# Design review: a nanobody against a Chloroflexota sugar-nucleotide dehydrogenase

The site centers on a glutamate in a loop of the target, a negatively charged residue beside an oily helical patch, with two lysines nearby. The target is a UDP-glucose/GDP-mannose dehydrogenase family protein from Chloroflexota, and the binder is a nanobody. The structures and binding effects described here were all computed; none was measured.

Target sequence: MEINNIRRGMAVEQAKSLLGSEDLSGKVIGLLGLSFKPNTDDMRDAPSVTIANLLIKSGASVRAYDPIAMDEAANLLPDVKMVKSPYIMAEGCDLLMVITEWNEFRQLDLTRIKEAMNKPVLYDGRNIYDPDKMAEIGFNYRGVGRGYNGR

Starting nanobody sequence: QVQLVESGGGSVQAGGSLRLSCVASGDTSRISAMGWFRQAPGKEREGVAALMRRAGITYYADSVKGRFTVSLDNAKNTVYLQMNSLKPEDTALYYCAAAKVPSDDWYDPSKYDYWGQGTQVTVSA

In silico complex, binder last:
Amino acid sequence: MEINNIRRGMAVEQAKSLLGSEDLSGKVIGLLGLSFKPNTDDMRDAPSVTIANLLIKSGASVRAYDPIAMDEAANLLPDVKMVKSPYIMAEGCDLLMVITEWNEFRQLDLTRIKEAMNKPVLYDGRNIYDPDKMAEIGFNYRGVGRGYNGR
Amino acid sequence: QVQLVESGGGSVQAGGSLRLSCVASGDTSRISAMGWFRQAPGKEREGVAALMRRAGITYYADSVKGRFTVSLDNAKNTVYLQMNSLKPEDTALYYCAAAKVPSDDWYDPSKYDYWGQGTQVTVSA
Repeated sequence: MEINNIRRGMAVEQAKSLLGSEDLSGKVIGLLGLSFKPNTDDMRDAPSVTIANLLIKSGASVRAYDPIAMDEAANLLPDVKMVKSPYIMAEGCDLLMVITEWNEFRQLDLTRIKEAMNKPVLYDGRNIYDPDKMAEIGFNYRGVGRGYNGR
Repeated sequence: QVQLVESGGGSVQAGGSLRLSCVASGDTSRISAMGWFRQAPGKEREGVAALMRRAGITYYADSVKGRFTVSLDNAKNTVYLQMNSLKPEDTALYYCAAAKVPSDDWYDPSKYDYWGQGTQVTVSA
């Protein structure tokens, strides 16, 4: 459990680094994925629960989209706003975080996502996107264990 | 701390047109969606049209599709409702509304944080 908590804490530290502040008050963060892994609604030991709660503790407003698990997750995360479309969820977000590697996310229209966001900043906790392509679209993009412009 | 002020209401004959305007002022940077609602005497407030501020996605009630158009001027923080081919059934008090958090349920008044005072639209037969 300690190693898993360290990794979940590291995702939150990456969010703070990308947003440039320890205090996330006034920031809107969207989570892409909630379930433990794709093709299930299983929330047992899901990183999204720890990550969302830590982000809220830091002052952020948190939204989420998951293709399957939102109903199950809502009972565990009453302070997270569940939105049924990733394109609607992205509206006005300061950061998107990929938590679960759903194949649907690989096929998102990332230009539409960027246009909806307040700032096109994305943390990819599952490394599902190509960093060079994300930079070409115009994202400030960071994957797990990868170095990019803007940290 | 957002104020919404509607204008453009009035009386028209059936088949006529009106354009409503709603100017948002204050801390509008956190507004994600804007919409129009209406309430006729003795009826529930109902959603008419809504728009996502950045993405530009629009929604319409079935009763107004093809007749009404919602649009936004981001530079002026103003949302418009162009109402064409008006019917007596469109008679209502029209309200502008704004939401901080976008919702799939654009028609649900409980999803909106700020409301204007309303502007009356009266359509005579």

Numbering runs sequentially along each chain. The glutamate is the target's Glu91. In the starting model, two residues of the binder's CDR2 met it: Arg54 and Ala55 each made a backbone hydrogen bond to it, and Arg54 also hydrogen-bonded to the target's Asn118. From CDR3, the binder's Pro102 lay against the target's Arg63, Ile88 and Glu91, Val101 contacted Lys81, and Asp104 sat by Val83 and Lys84. This starting design was the first reference. Each step below was compared with the reference of the moment, which was replaced only when a variant was predicted to be better.

## The Glu91 and Lys84 edges

Step 1 was R53S, in the binder's CDR2. Predicted affinity fell, and the reference stayed as it was. Arg53 had only a marginal contact with the target's Glu91, and with Ser53 the model could not settle on a reliable placement for the binder. Serine is smaller and uncharged, so the likely cost was a positive charge near an acidic residue.

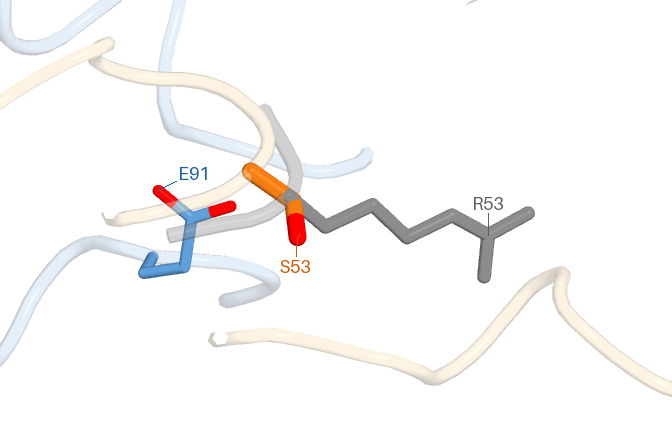
R53S in CDR2, with the old side chain in gray, the new one in orange and the target's Glu91 in blue. Only one of the repeated predictions is pictured each time, with dashes for its possible hydrogen bonds; some don't hold up in repeat predictions, and the text doesn't count them.

Step 2 was D104H, in CDR3. Computed binding went down, and the change was not kept. Asp104 had rested against the target's Val83 and Lys84, and its side chain had hydrogen-bonded to the backbone of Lys84. His104 gave no dependable pose, so its own contacts are unknown. One plausible reason is the loss of a full negative charge next to a lysine.

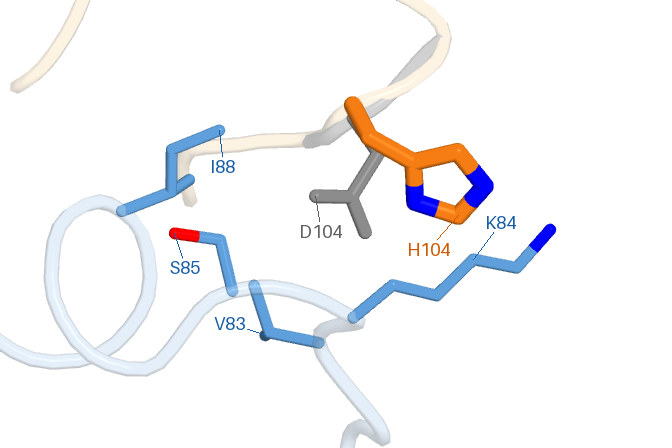
D104H in CDR3, laid onto the earlier design's pose, near the target's Val83, Lys84, Ser85 and Ile88.

## The Tyr87 and Ala116 patch

Step 3 was A55L, in CDR2. The predicted effect was positive, and the variant became the new reference. Ala55 had offered only its backbone hydrogen bond to the target's Glu91. Leu55 kept that bond and added side-chain contact with Tyr87 and Ala116, while the binder's Asp104 lost its contact with Val83. The larger oily side chain probably suited this patch better than alanine's small one.

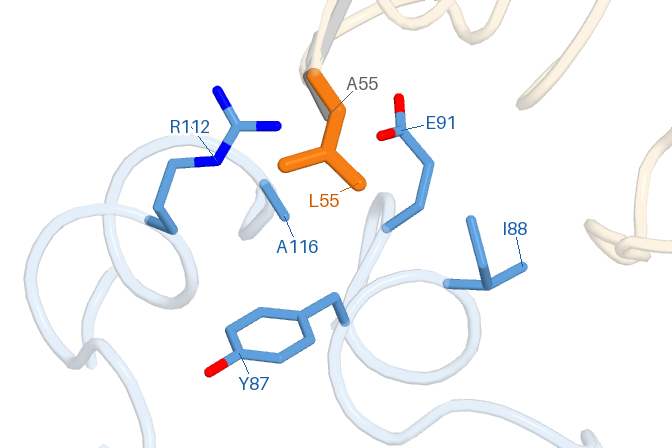
A55L in CDR2, facing the target's Tyr87, Ile88, Glu91, Arg112 and Ala116.

Step 4 was P102T, in CDR3. Predicted affinity fell sharply, and Pro102 was retained. The proline had lain against the target's Arg63, Ile88 and Glu91, bridging the oily and charged parts of the site. With Thr102, no trustworthy pose emerged. Threonine is more polar, which may have made it a poorer partner for this mixed surface.

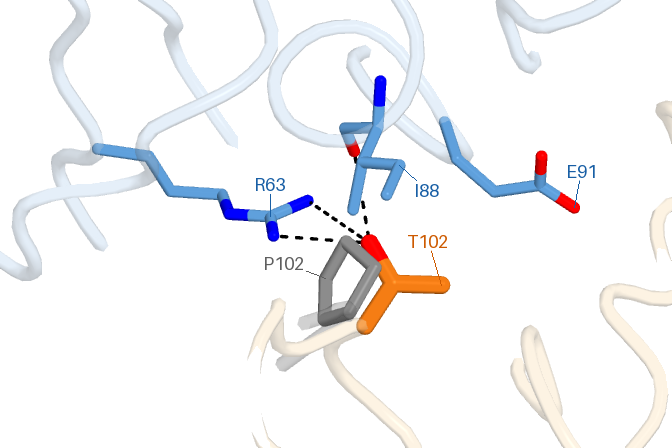
P102T in CDR3, beside the target's Arg63, Ile88 and Glu91.

Step 5 was L55T, at the CDR2 position that now carried leucine. Predicted binding was much weaker, so Leu55 stayed. Leu55 had covered the target's Tyr87 and Ala116 while its backbone bonded to Glu91; Thr55 left the model without a reliable placement. Threonine is smaller and more polar than leucine, a likely disadvantage against this oily surface.

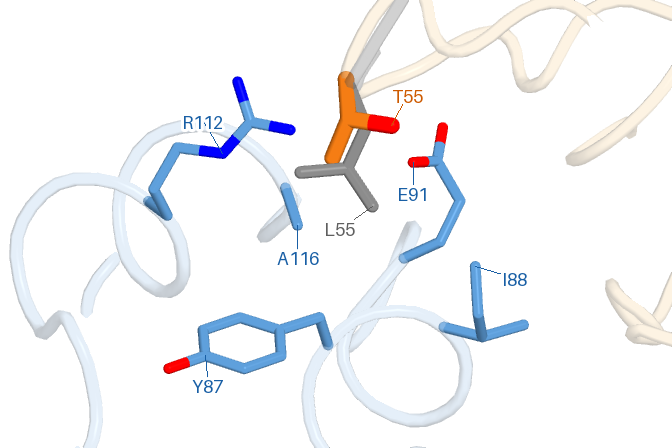
L55T in CDR2, laid onto the earlier design's pose, near the target's Tyr87, Ile88, Glu91, Arg112 and Ala116.

## CDR1 and the rim of the site

Step 6 combined S32R, in CDR1, with D104K, in CDR3. The predicted effect was strongly negative, and neither change was carried forward. Ser32 had sat at the margin of the target's Glu91, and Asp104 had made slight contacts with Lys84, Ser85 and Ile88. The altered pair produced no dependable pose. Lys104 would bring a positive charge toward the target's Lys84, a plausible source of repulsion, but the step cannot divide the loss between the two changes.

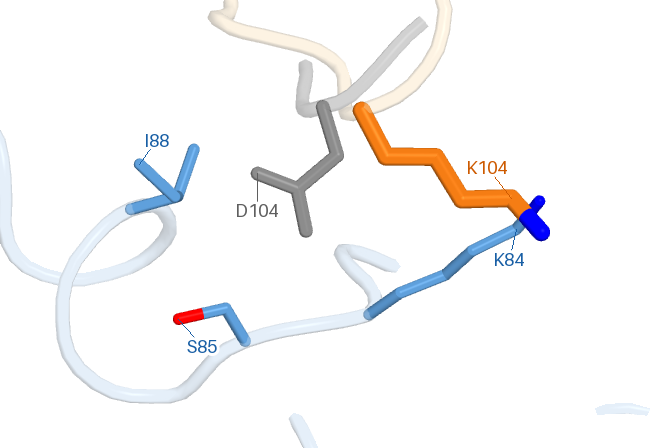
D104K in CDR3, laid onto the earlier design's pose, with the target's Lys84, Ser85 and Ile88.

Step 7 was I57L, in CDR2. Computed binding went down, and Ile57 remained in the reference. Both the isoleucine and the leucine only grazed the target's Arg112. Elsewhere the variant even gained contacts: the binder's Arg30 reached Val28, and the side chain of Asp104 hydrogen-bonded to the backbone of Ser85. These contacts do not explain the decline, and the two side chains are alike in size and oiliness.

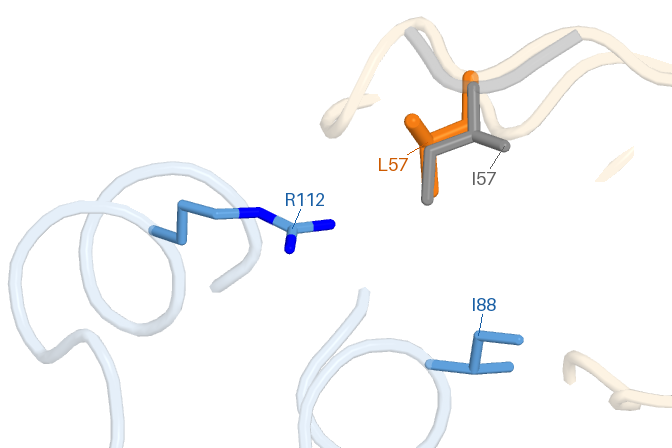
I57L in CDR2, near the target's Ile88 and Arg112.

Step 8 was T28I, in CDR1. Predicted affinity fell, and the reference was unchanged. Neither Thr28 nor Ile28 made a lasting contact with the target. The variant did gain a hydrogen bond from the side chain of the binder's Asp104 to the backbone of the target's Ser85, yet was still predicted to be worse. The contacts offer no explanation.

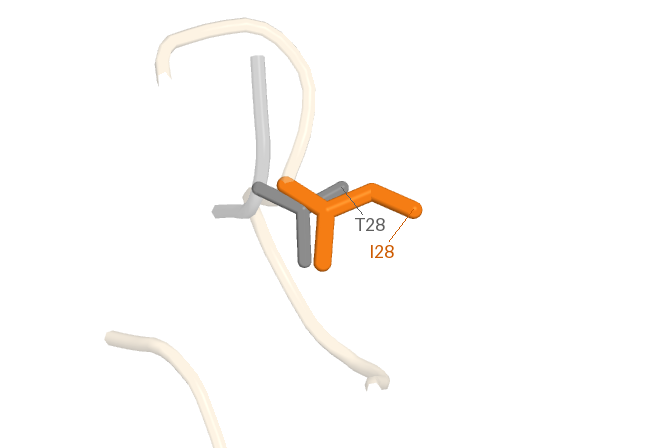
T28I in CDR1, a position with no target residue close enough to be drawn.

## CDR3 and the helix at Ala116

Step 9 was W106L, in CDR3. Predicted binding was stronger, and the variant became the new reference. Neither Trp106 nor Leu106 held a steady contact with the target. The differences appeared elsewhere: the binder's Ile57 and Asp104 both came to rest against Ile88. The benefit was therefore probably indirect, with the smaller side chain changing how its neighbors settled, though the contacts do not show how.

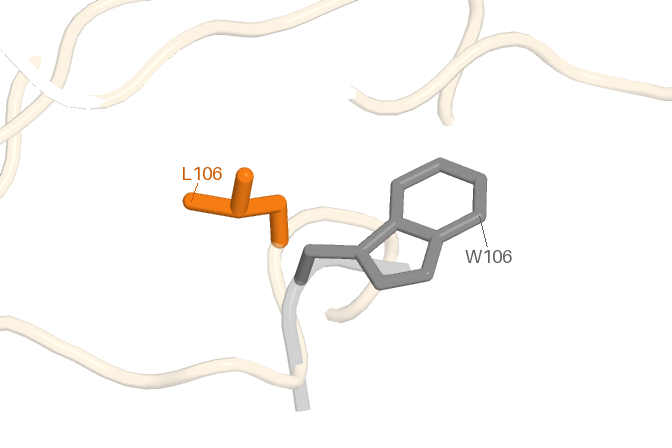
W106L in CDR3, a position with no target residue close enough to be drawn.

Step 10 combined L55A, in CDR2, with K100R, in CDR3. Computed binding went down, and both original residues stayed. Leu55 had touched the target's Ala116 and bonded through its backbone to Glu91; Ala55 kept only the backbone bond. Lys100 had made a backbone hydrogen bond to the target's Arg63, which Arg100 reduced to a slight contact.

Other contacts moved in both directions. The binder's Arg54 gained a salt bridge with Glu91, and Asp104 regained its contact with Val83 and its side-chain hydrogen bond to the Lys84 backbone, while Met52 and Asp104 left Ile88. Less oily surface at position 55 may have contributed, but the two changes were not separated.

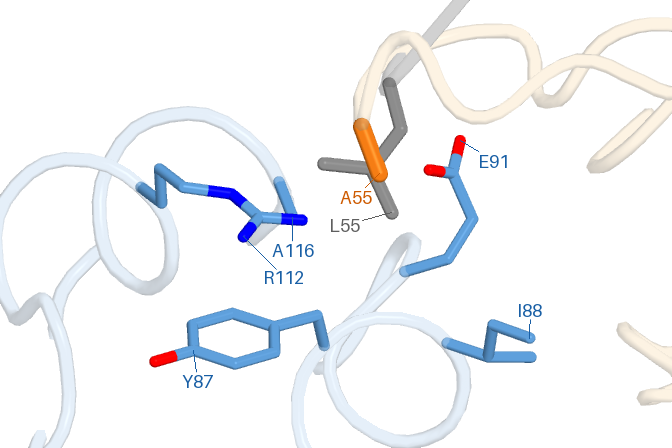
L55A in CDR2, facing the target's Tyr87, Ile88, Glu91, Arg112 and Ala116.

Step 11 was L55I, in CDR2. Predicted affinity dropped steeply, and Leu55 stayed. The leucine's contact with the target's Ala116 and its backbone bond to Glu91 were no longer reliably modeled with Ile55. Isoleucine matches leucine in size and oiliness, so those properties alone cannot account for the result. The side chain's shape may matter, but the contacts do not settle it.

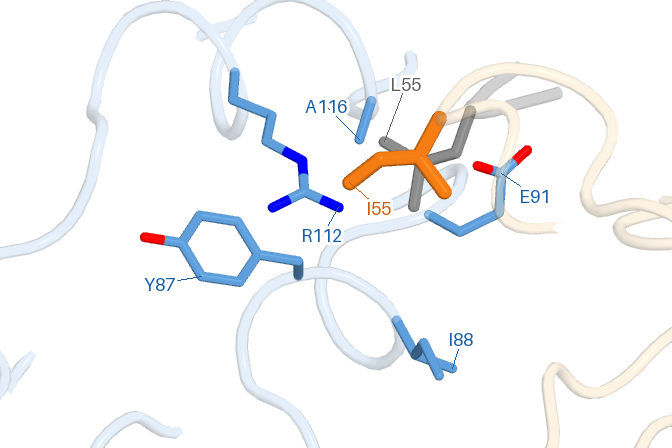
L55I in CDR2, with the target's Tyr87, Ile88, Glu91, Arg112 and Ala116.

Step 12 was Y112F, late in CDR3. The predicted effect was neutral, and the reference was kept. Neither Tyr112 nor Phe112 had a steady contact with the target. The change removes a hydroxyl group but keeps the aromatic ring, and the result suggests that this hydroxyl mattered little to predicted binding.

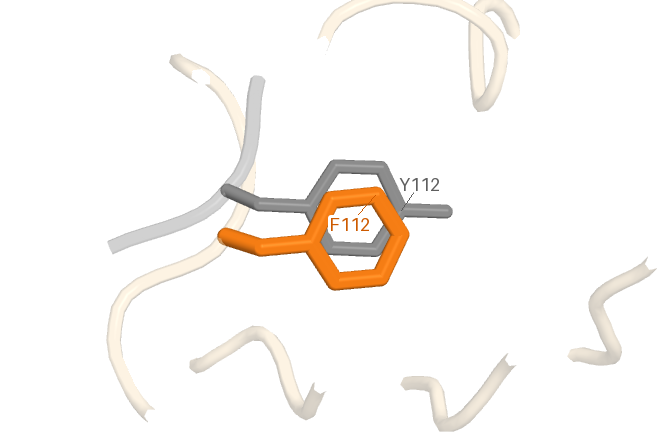
Y112F in CDR3, a position with no target residue close enough to be drawn.

## Ile88 and the lysines at 81 and 84

Step 13 combined M52Y, in CDR2, with S103D, in CDR3. Predicted affinity rose strongly, and the double variant became the new reference. Met52 had lain against the target's Ile88 and Glu91; Tyr52 kept the Ile88 contact alone. Ser103 had made only a slight contact with Ile88, whereas Asp103 formed a salt bridge with the target's Lys81.

Around them, the binder's Asp104 returned to Val83 and Lys84, including a side-chain hydrogen bond to the Lys84 backbone. Contacts from Ile57 and Asp104 to Ile88 were lost, as was Lys100's backbone bond to Arg63. The opposite charges of Asp103 and Lys81 offer a plausible reason for part of the gain, but the step does not isolate either change.

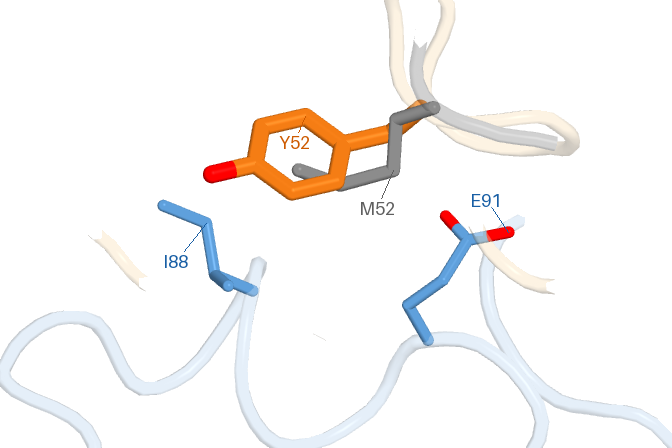
M52Y in CDR2, near the target's Ile88 and Glu91.

Step 14 was I57L, in CDR2, now made on the updated reference. Computed binding was essentially level, and Ile57 stayed. Both side chains again made only a faint contact with the target's Arg112. Their similar size and oiliness fit this result, but not the earlier decline, so the effect of this swap seems to depend on the surrounding design.

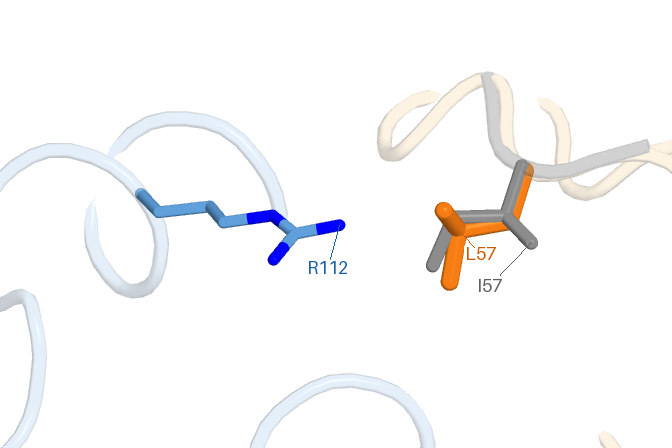
I57L in CDR2 on the updated design, near the target's Arg112.

Step 15 was G56R, in CDR2. Predicted affinity was about the same, and Gly56 was retained. Neither the glycine nor the much larger, positively charged arginine found a steady contact with the target. Without a partner, the added charge probably had little to act on.

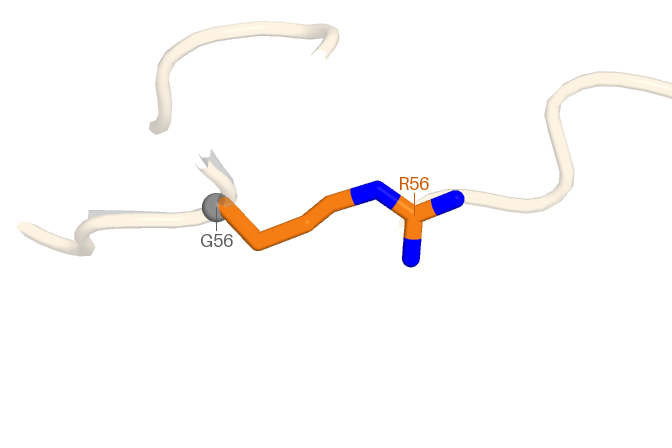
G56R in CDR2, a position with no target residue close enough to be drawn.

Step 16 was D104N, in CDR3. Predicted binding was weaker, and Asp104 stayed. Asn104 preserved the side-chain hydrogen bond to the backbone of the target's Lys84 and still touched that lysine, but it exchanged contact with Val83 for contact with Ile88. Asparagine is close to aspartate in size but lacks its charge, so the lost attraction to Lys84 is a likely reason.

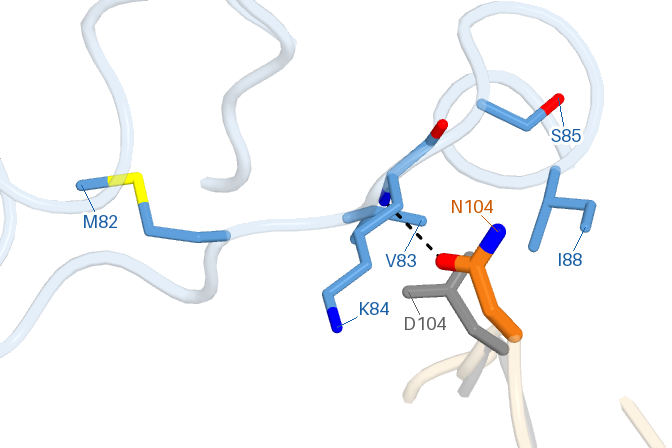
D104N in CDR3, near the target's Met82, Val83, Lys84, Ser85 and Ile88.

The best design overall was the reference set at step 13. It carried A55L, W106L, M52Y and S103D, and its predicted affinity was far above that of the starting design.

Final nanobody sequence: QVQLVESGGGSVQAGGSLRLSCVASGDTSRISAMGWFRQAPGKEREGVAALYRRLGITYYADSVKGRFTVSLDNAKNTVYLQMNSLKPEDTALYYCAAAKVPDDDLYDPSKYDYWGQGTQVTVSA

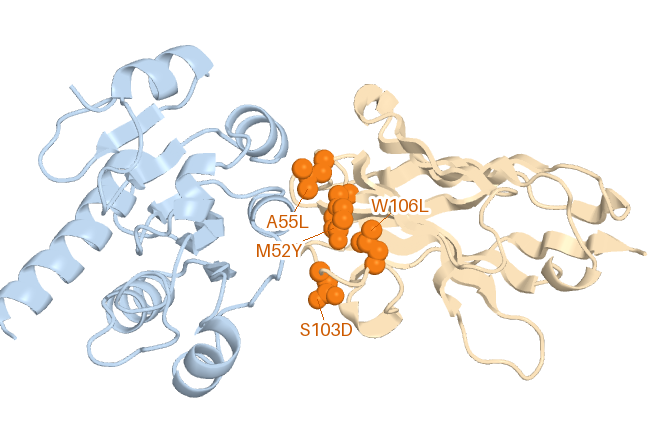
The whole final complex, with the target in pale blue, the binder in pale orange and the side chains that differ from the start as orange spheres.

## What this target wants from a binder

The predictions favored leucine at binder position 55, where the final model placed it against the target's Tyr87, Ile88, Arg112 and Ala116. Threonine and isoleucine did much worse there; alanine was also worse, though its later trial included a second change. Oily bulk appears useful but not sufficient. Beside it, Arg54 reached Glu91, Ala116 and Asn118 in the final model, and Pro102 lay against Arg63 and Glu91. Arg54 was never varied, but replacing Pro102 with threonine was strongly disfavored.

Facing the lysines, the predictions favored acidic side chains. At position 104, aspartate outperformed histidine and asparagine, and lysine appeared only in a poor double change. Asp103 paired with Lys81, although its benefit was not separated from that of Tyr52, which lay against Ile88. The binder's Lys111 remained close to Lys81, a like-charge pairing that was left unexplored.

At the edge, the predictions favored keeping Arg53 near Glu91, and the final model also paired Arg30 with the acidic Asp94. Positions without direct contact were less predictable: W106L helped, T28I hurt, and Y112F and G56R made little difference. The predictions therefore advise against polar replacements at 55 and 102 and against giving up the negative charge at 104.